# Tuning a minibinder against a Macleaya cordata RNase H domain

The target is an RNase H type-1 domain-containing protein from Macleaya cordata.

Target sequence: MMNFLKINIDASFITTDQNAGIGFILRDNTGYFRGAKCMHCRPHSSEEVEGIALLEAINWANDLNLQRVSFESDAQTLVHYAQGKKVKIDWRCKSVLDDCKDLISLSPSFVLSFVPRIANQAVDFLAKAARLSSSPISIMQEPPNFMFDILNLDTNNLVSEALPPDV

Starting binder sequence: DELEEFLESLSEYLEEIKNSGKESALLVQYEGDGRTYYLLIFILPDNYEVFIQEENEDGIDKATVKTIEEAIEFIREILQ

Predicted complex (target, then binder):
């Protein structure tokens, strides 16, 4: 979508006795990395952590004052519920998902869609790493120009990272 | 070689973050020789947590190390 930023969303849950991990990756409409965030939570189920992840992604977009955002998640049933469709959900998730519906309804340029797991690998890694980390919350924002060049090199394997590329 | 140039640049950037005194995290995607890796490095007060996963693979490699040199060596071992 032209002029839409994209936030990929995933969560990693094993058991109620451990922290779950949540990850978000923000990219622009060309796929260029703009930021990421990860966090812990202690949910009661895998479905609940997916709901929390969705809510926190929307909150993050609002905290950044983003106007035009496509949120992408592989939690299809929860995405459909938050879109206002009639689907059955765990009653434990209802409050969280109703908050998601309310926030999306207030932001006409927020779009929520399902993506298959294979299209969500980078954020899946982030969520798993967040679960395994001792760190409770980390925010990875768009870096200064010199870091911007490093993060851009992944697509072309440039010879020297000391030289900034043309923008 | 391309890997060593990447590791040198990463090392220099990690030193800058360390010198700032701030806790931080760095997420990087590296492509080399037709393979793609995701790297996450947490810069913590007393150590570094490094996570690496090759795209389309299930496993995550993790190390907790005391120095940037150790972090870079761990990354080199996995990516080379």

Every structure here is a computed model of target and binder together, so the binding outcomes are predictions rather than measurements.

## Design 1: E5K/F42L/I60L

With E5K/F42L/I60L, the binder was predicted to grip the target far worse than the starting design, which remained the reference. On the binder's second strand, Phe42 had rested against target Cys38 and Ser133, whereas the smaller leucine met Ile137 instead as the binder shifted. Binder Leu60, in a loop, kept the isoleucine's contacts with target Phe125 and Lys128, and helix position 5 stayed clear of the target. Losing the ring at 42 was a plausible cause, though it was not tested alone.

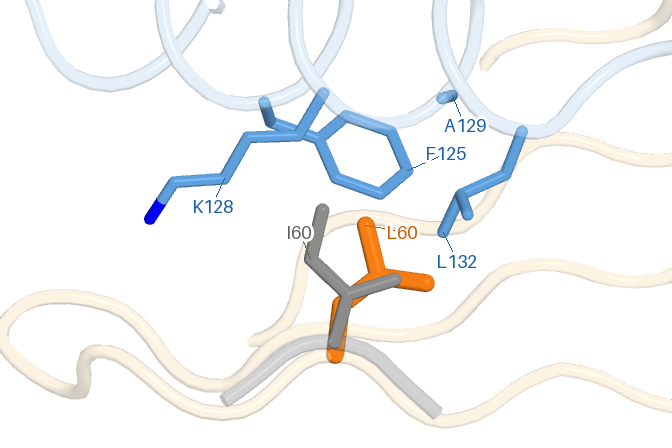
I60L beside target Phe125, Lys128, Ala129 and Leu132, with the old side chain in gray, the new one in orange and target residues in blue. Only one of the repeated predictions is pictured each time, with dashes for its possible hydrogen bonds; the text goes by what most predictions agree on, which may be fewer bonds.

## Design 2: E2L/Y13L/L27W

Once E2L/Y13L/L27W was made, the binder was expected to bind far worse than the reference. In its first helix, Leu13 lost the tyrosine's contacts with target Phe146 and Met147, and Leu2 lost a faint touch on Asn157. On the first strand, Trp27 kept target Ile25 and Phe125 and added Phe33 and Ala122. The bulky indole may have forced the accompanying shift in position, but the helix replacements could also have contributed.

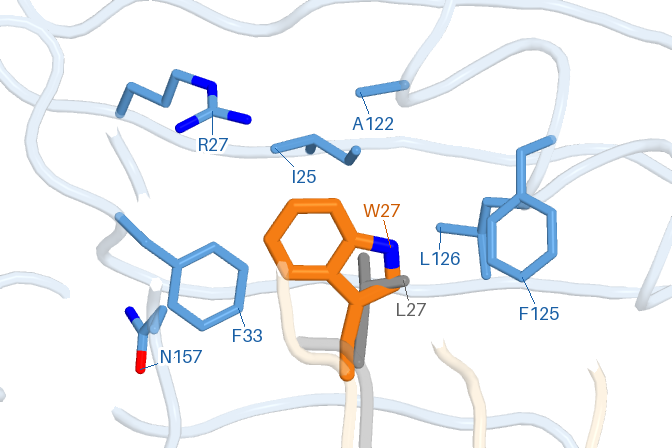
L27W among target Ile25, Phe33, Ala122 and Phe125.

## Design 3: E5K/S9D/V28A

The E5K/S9D/V28A variant was predicted to bind about as strongly as the reference, which was kept. The binder's helical Ser9 had only grazed target Ile150, and its strand residue Val28 had grazed Leu151 and Asp154. These marginal contacts vanished at little apparent cost. Lys5 again made no lasting contact, and its tolerance here suggested that it had not driven the loss in design 1.

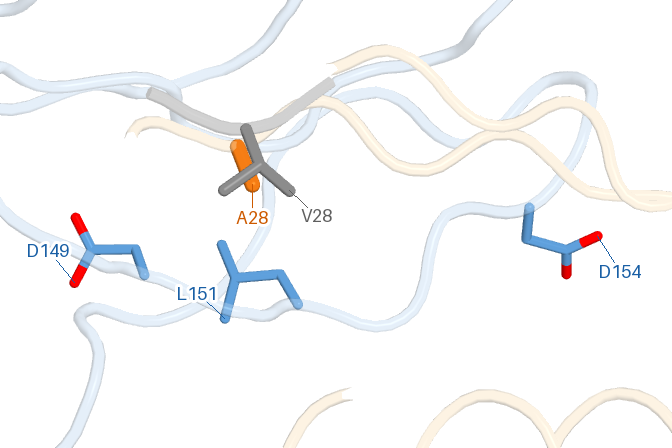
V28A near target Asp149, Leu151 and Asp154.

## Design 4: E2L/Q29H/F42L

With E2L/Q29H/F42L, the modeled grip was worse than the reference's. Gln29, on the binder's first strand, had lain against target Asp154 with a backbone hydrogen bond, while histidine only brushed Leu153. Binder Leu42 lost target Cys38 and scarcely reached Ser133, and Leu2 again made no contact. Binder Glu49 also lost its hydrogen bond to the target's Ser134 backbone, so both ends of the binder's sheet appeared to loosen.

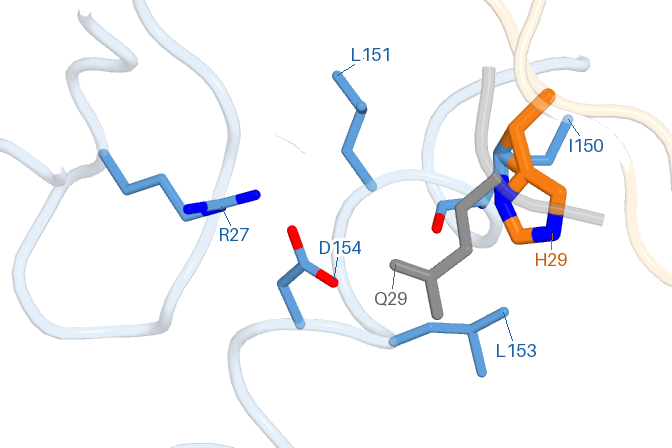
Q29H near target Arg27, Leu153 and Asp154.

## Design 5: F6N/E16D/F42Q

With F6N/E16D/F42Q in place, the binder was expected to bind about equally well, and the reference stood. In the binder's helix, the shorter Asp16 lost target Phe146, while Asn6 came just within reach of Asp154. Binder Gln42 traded the ring's packing for a hydrogen bond to target Ser133. An amide can engage a serine hydroxyl as leucine cannot, which may explain the tolerance, although new contacts elsewhere, including binder Leu26 with target Leu151, could also have compensated.

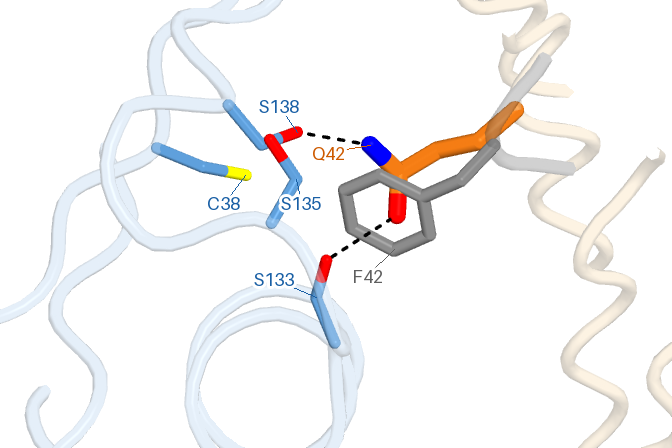
F42Q beside target Cys38, Ser133, Ser135 and Ser138.

## Design 6: Y30H/Y38Q

For Y30H/Y38Q, predicted binding was far weaker than the reference's. Tyr38, on the binder's second strand, had covered Gln121, Ala122 and Phe125 along a target helix, but glutamine retained only Phe125. Binder His30 lost a glancing contact with target Asp154. Position 38 was the likelier culprit, since a flexible polar chain substitutes poorly for a broad ring lying against a helix.

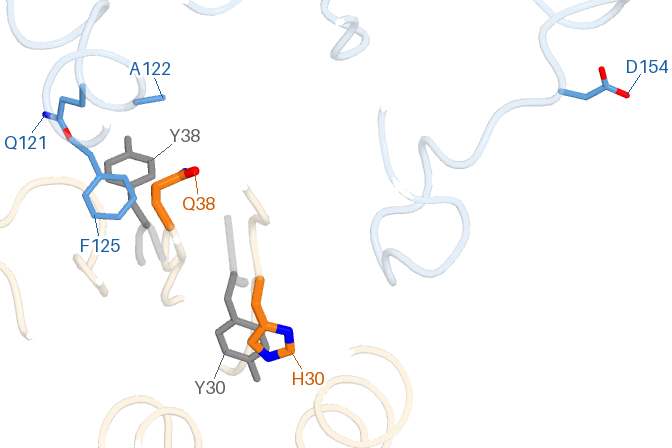
Y38Q and Y30H with target Gln121, Ala122, Phe125 and Asp154.

## Design 7: L40F/Q53W

With L40F/Q53W, the binder was predicted to hold the target far worse than the reference did, and no reliable bound arrangement emerged. Binder Leu40 had nestled against target Phe125, Leu126 and Met140, while Gln53 on the neighboring strand also touched Phe125. Enlarging both may have overcrowded this patch, but the model was too uncertain to show how.

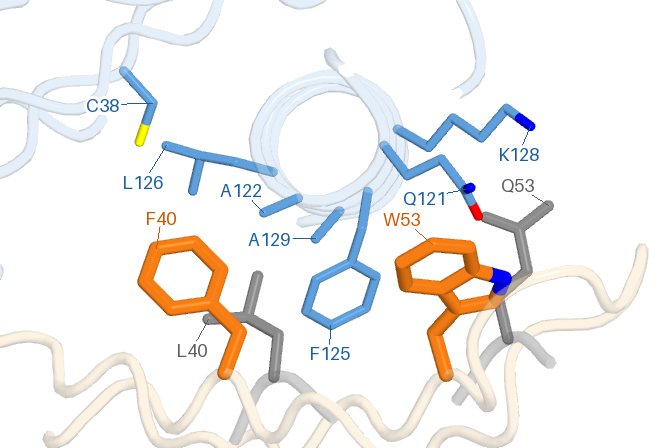
L40F and Q53W near target Phe125, Leu126 and Ala129.

## Design 8: Y38F/E55K

After Y38F/E55K, the binder was expected to bind better, and this design became the reference. Binder Phe38 preserved the ring's contacts with target Gln121, Ala122 and Phe125, so the hydroxyl seemed dispensable on this largely nonpolar surface. In a binder loop, Lys55 leaned against target Gln121, which the glutamate had hardly reached. Either replacement could have supplied the gain, and both were carried forward.

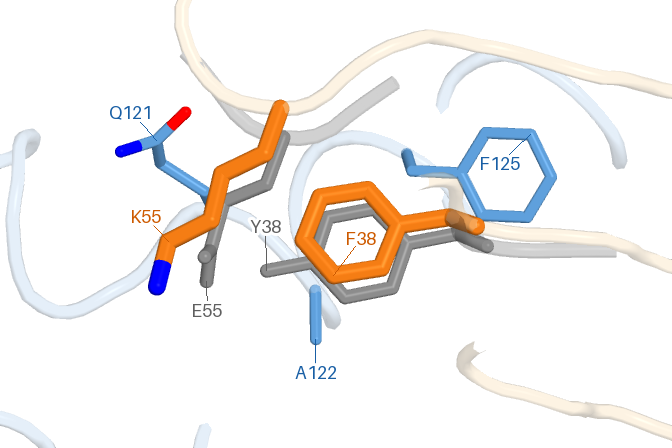
Y38F and E55K beside target Gln121, Ala122 and Phe125.

## Design 9: A25S/E49A/K62Y

The A25S/E49A/K62Y variant was predicted to bind far less strongly than the new reference, and could not be placed on the target with confidence. Glu49, on the binder's third strand, had hydrogen-bonded to target Ser133 and Ser134, including the latter's backbone. Lys62, on the fourth, had bonded to the backbone of target Leu132. Alanine lacks a polar side chain and tyrosine lacks lysine's flexible amine, so these anchors were probably lost together. Binder Ala25 had made no lasting contact in the reference.

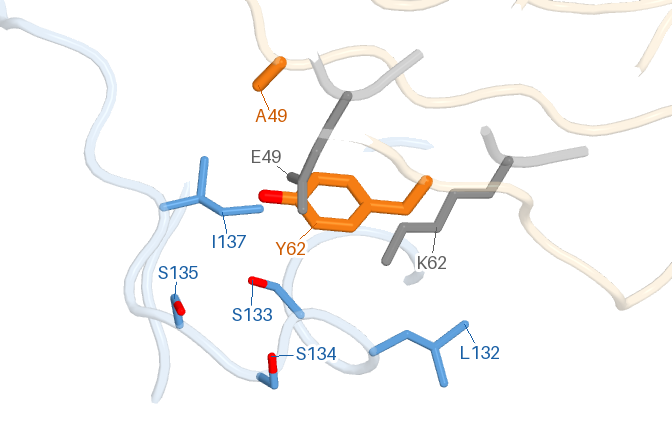
E49A and K62Y near target Leu132, Ser133 and Ser134.

## Design 10: F38A/L39M

With F38A/L39M, the computed grip was worse than the reference's. Binder Ala38 lost target Gln121 and Ala122, keeping Phe125 and meeting Leu153 as the binder moved. Binder Lys55 also came away from Gln121. Its strand neighbor Met39 only skimmed target Phe125, just as leucine had, so the result pointed, like design 6, to the value of a ring at 38.

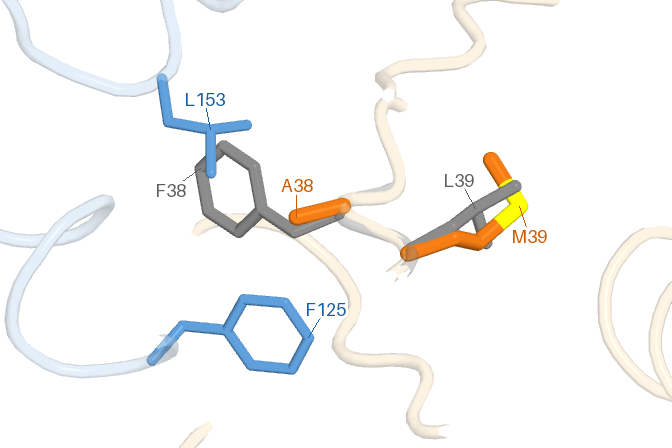
F38A and L39M near target Phe125 and Leu153, with the old binder laid onto the new pose.

## Design 11: L40F/E49D

Once L40F/E49D was introduced, the binder was expected to bind far worse than the reference. Binder Phe40 kept target Phe125 and Leu126 and reached Cys38, Ala129 and Met140. Binder Asp49, however, lost the hydrogen bonds to target Ser133 and Ser134. Aspartate has glutamate's charge but is one carbon shorter, suggesting that reach mattered. The larger Phe40, also present in design 7, may instead have pushed the binder out of register.

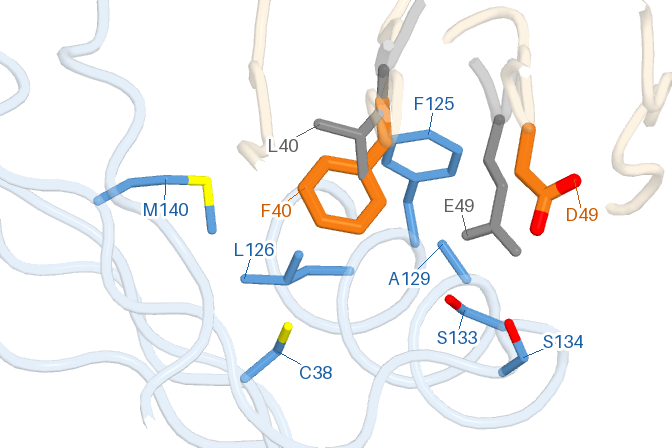
L40F and E49D with target Phe125, Leu126, Ser133, Ser134 and Met140.

## Design 12: L26E/L39F/F51L

For L26E/L39F/F51L, modeled binding was weaker than the reference's. Phe51, on the binder's third strand, had spanned target Phe125, Ala129, Leu132 and Ser133, while leucine held only Ala129 and Leu132. Binder Glu26 and Phe39 merely brushed target Met140 and Phe125, respectively. Hydrogen bonds from binder Glu49 to target Ser134 and from binder Asn56 to the target at Gln121 were also reduced. The ring at 51 had probably helped seat the sheet against the target's helix.

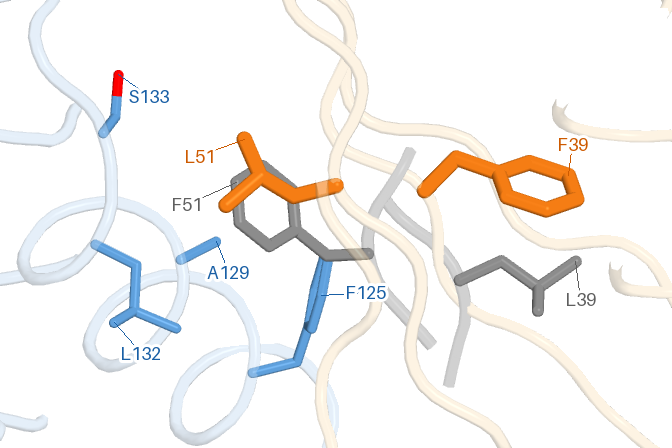
F51L and L39F beside target Phe125, Ala129, Leu132 and Ser133.

## Design 13: F42Y/E49R/K55Q

With F42Y/E49R/K55Q, the predicted grip was far worse than the reference's, and the model found no trustworthy placement. Binder Arg49 put a long, positive donor where glutamate had accepted hydrogen bonds from the target's serine loop, a likely mismatch. Binder Tyr42 added a hydroxyl to the ring that had faced target Cys38 and Ser133, and Gln55 replaced the lysine that had touched target Gln121. Their separate effects could not be resolved.

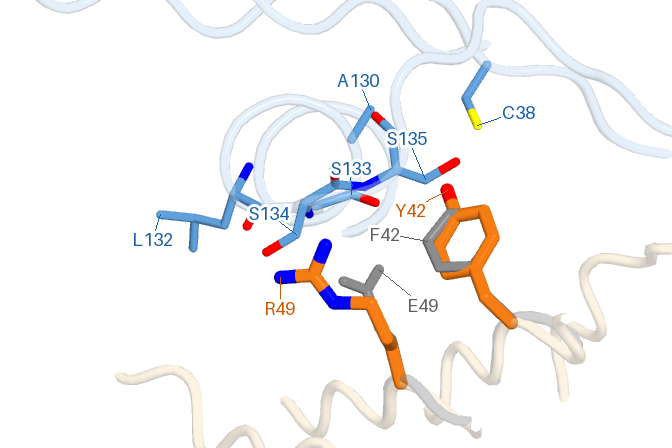
F42Y and E49R near target Cys38, Ser133 and Ser134, with the variant laid onto the earlier design's pose.

## Design 14: Y13R/L26S

After Y13R/L26S, the binder was expected to bind about as well as the reference, which was retained. By now binder Tyr13 only grazed target Met147 and Phe148, and arginine similarly grazed Pro143 and Phe146. Binder position 26 made no lasting contact before or after. A ring at 13 therefore seemed unnecessary in this background.

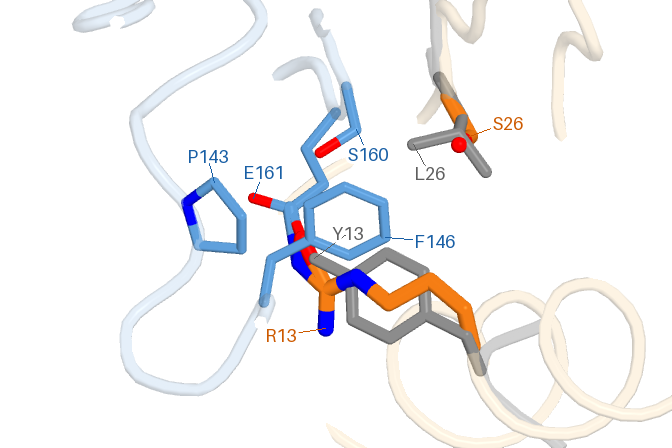
Y13R and L26S with target Pro143 and Phe146, the old binder laid onto the new pose.

## Design 15: L27Y/Q29E/L39I

The L27Y/Q29E/L39I variant was predicted to bind more strongly and became the reference. Binder Tyr27 kept target Ile25 and Phe125 and added Phe33 and Leu126, perhaps filling this hydrophobic patch without tryptophan's excess bulk. Binder Glu29 exchanged contact with target Leu153 for a salt bridge to Arg27. Binder Ile39 remained peripheral, and Lys55 lost target Gln121. The new packing and charge pairing were both plausible sources of the gain.

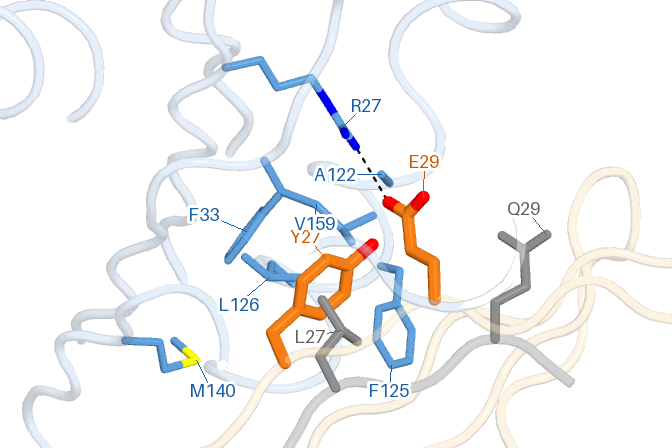
L27Y and Q29E with target Arg27, Phe33, Phe125 and Leu126.

## What the target wants from a binder

Design 15 was the best overall, with a confidently modeled interface and better predicted binding than the start. It carried L27Y/Q29E/Y38F/L39I/E55K.

Final binder sequence: DELEEFLESLSEYLEEIKNSGKESALYVEYEGDGRTYFILIFILPDNYEVFIQEKNEDGIDKATVKTIEEAIEFIREILQ

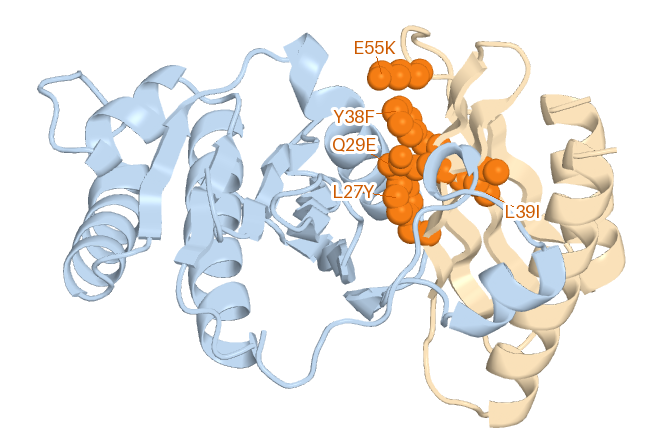
The final complex, with the target in pale blue, the binder in pale orange and side chains that differ from the start as orange spheres.

The predictions favored a hydrophobic sheet face around target Phe125, with binder rings at 27, 38 and 51 and leucine at 40, flanked by Gln53 and Ile60. At binder position 42, phenylalanine served well and glutamine appeared tolerable. Polar anchors bordered this core: binder Glu49 at target Ser133 and Ser134, Lys62 at the Leu132 backbone, Asn56 at Gln121, and Glu29 at Arg27. Binder positions 5, 9, 13, 16, 26 and 28 accepted some changes, even though Tyr13 lay against target Phe146 and Met147 in the final model.

The predictions disfavored designs that replaced Glu49, removed the ring at 38 or 51, put leucine at 42, or introduced the bulk of Trp27 or Phe40. Because replacements always came in groups, these preferences remain inferences, but they suggest that a side chain's fit matters more than how much of the target it touches.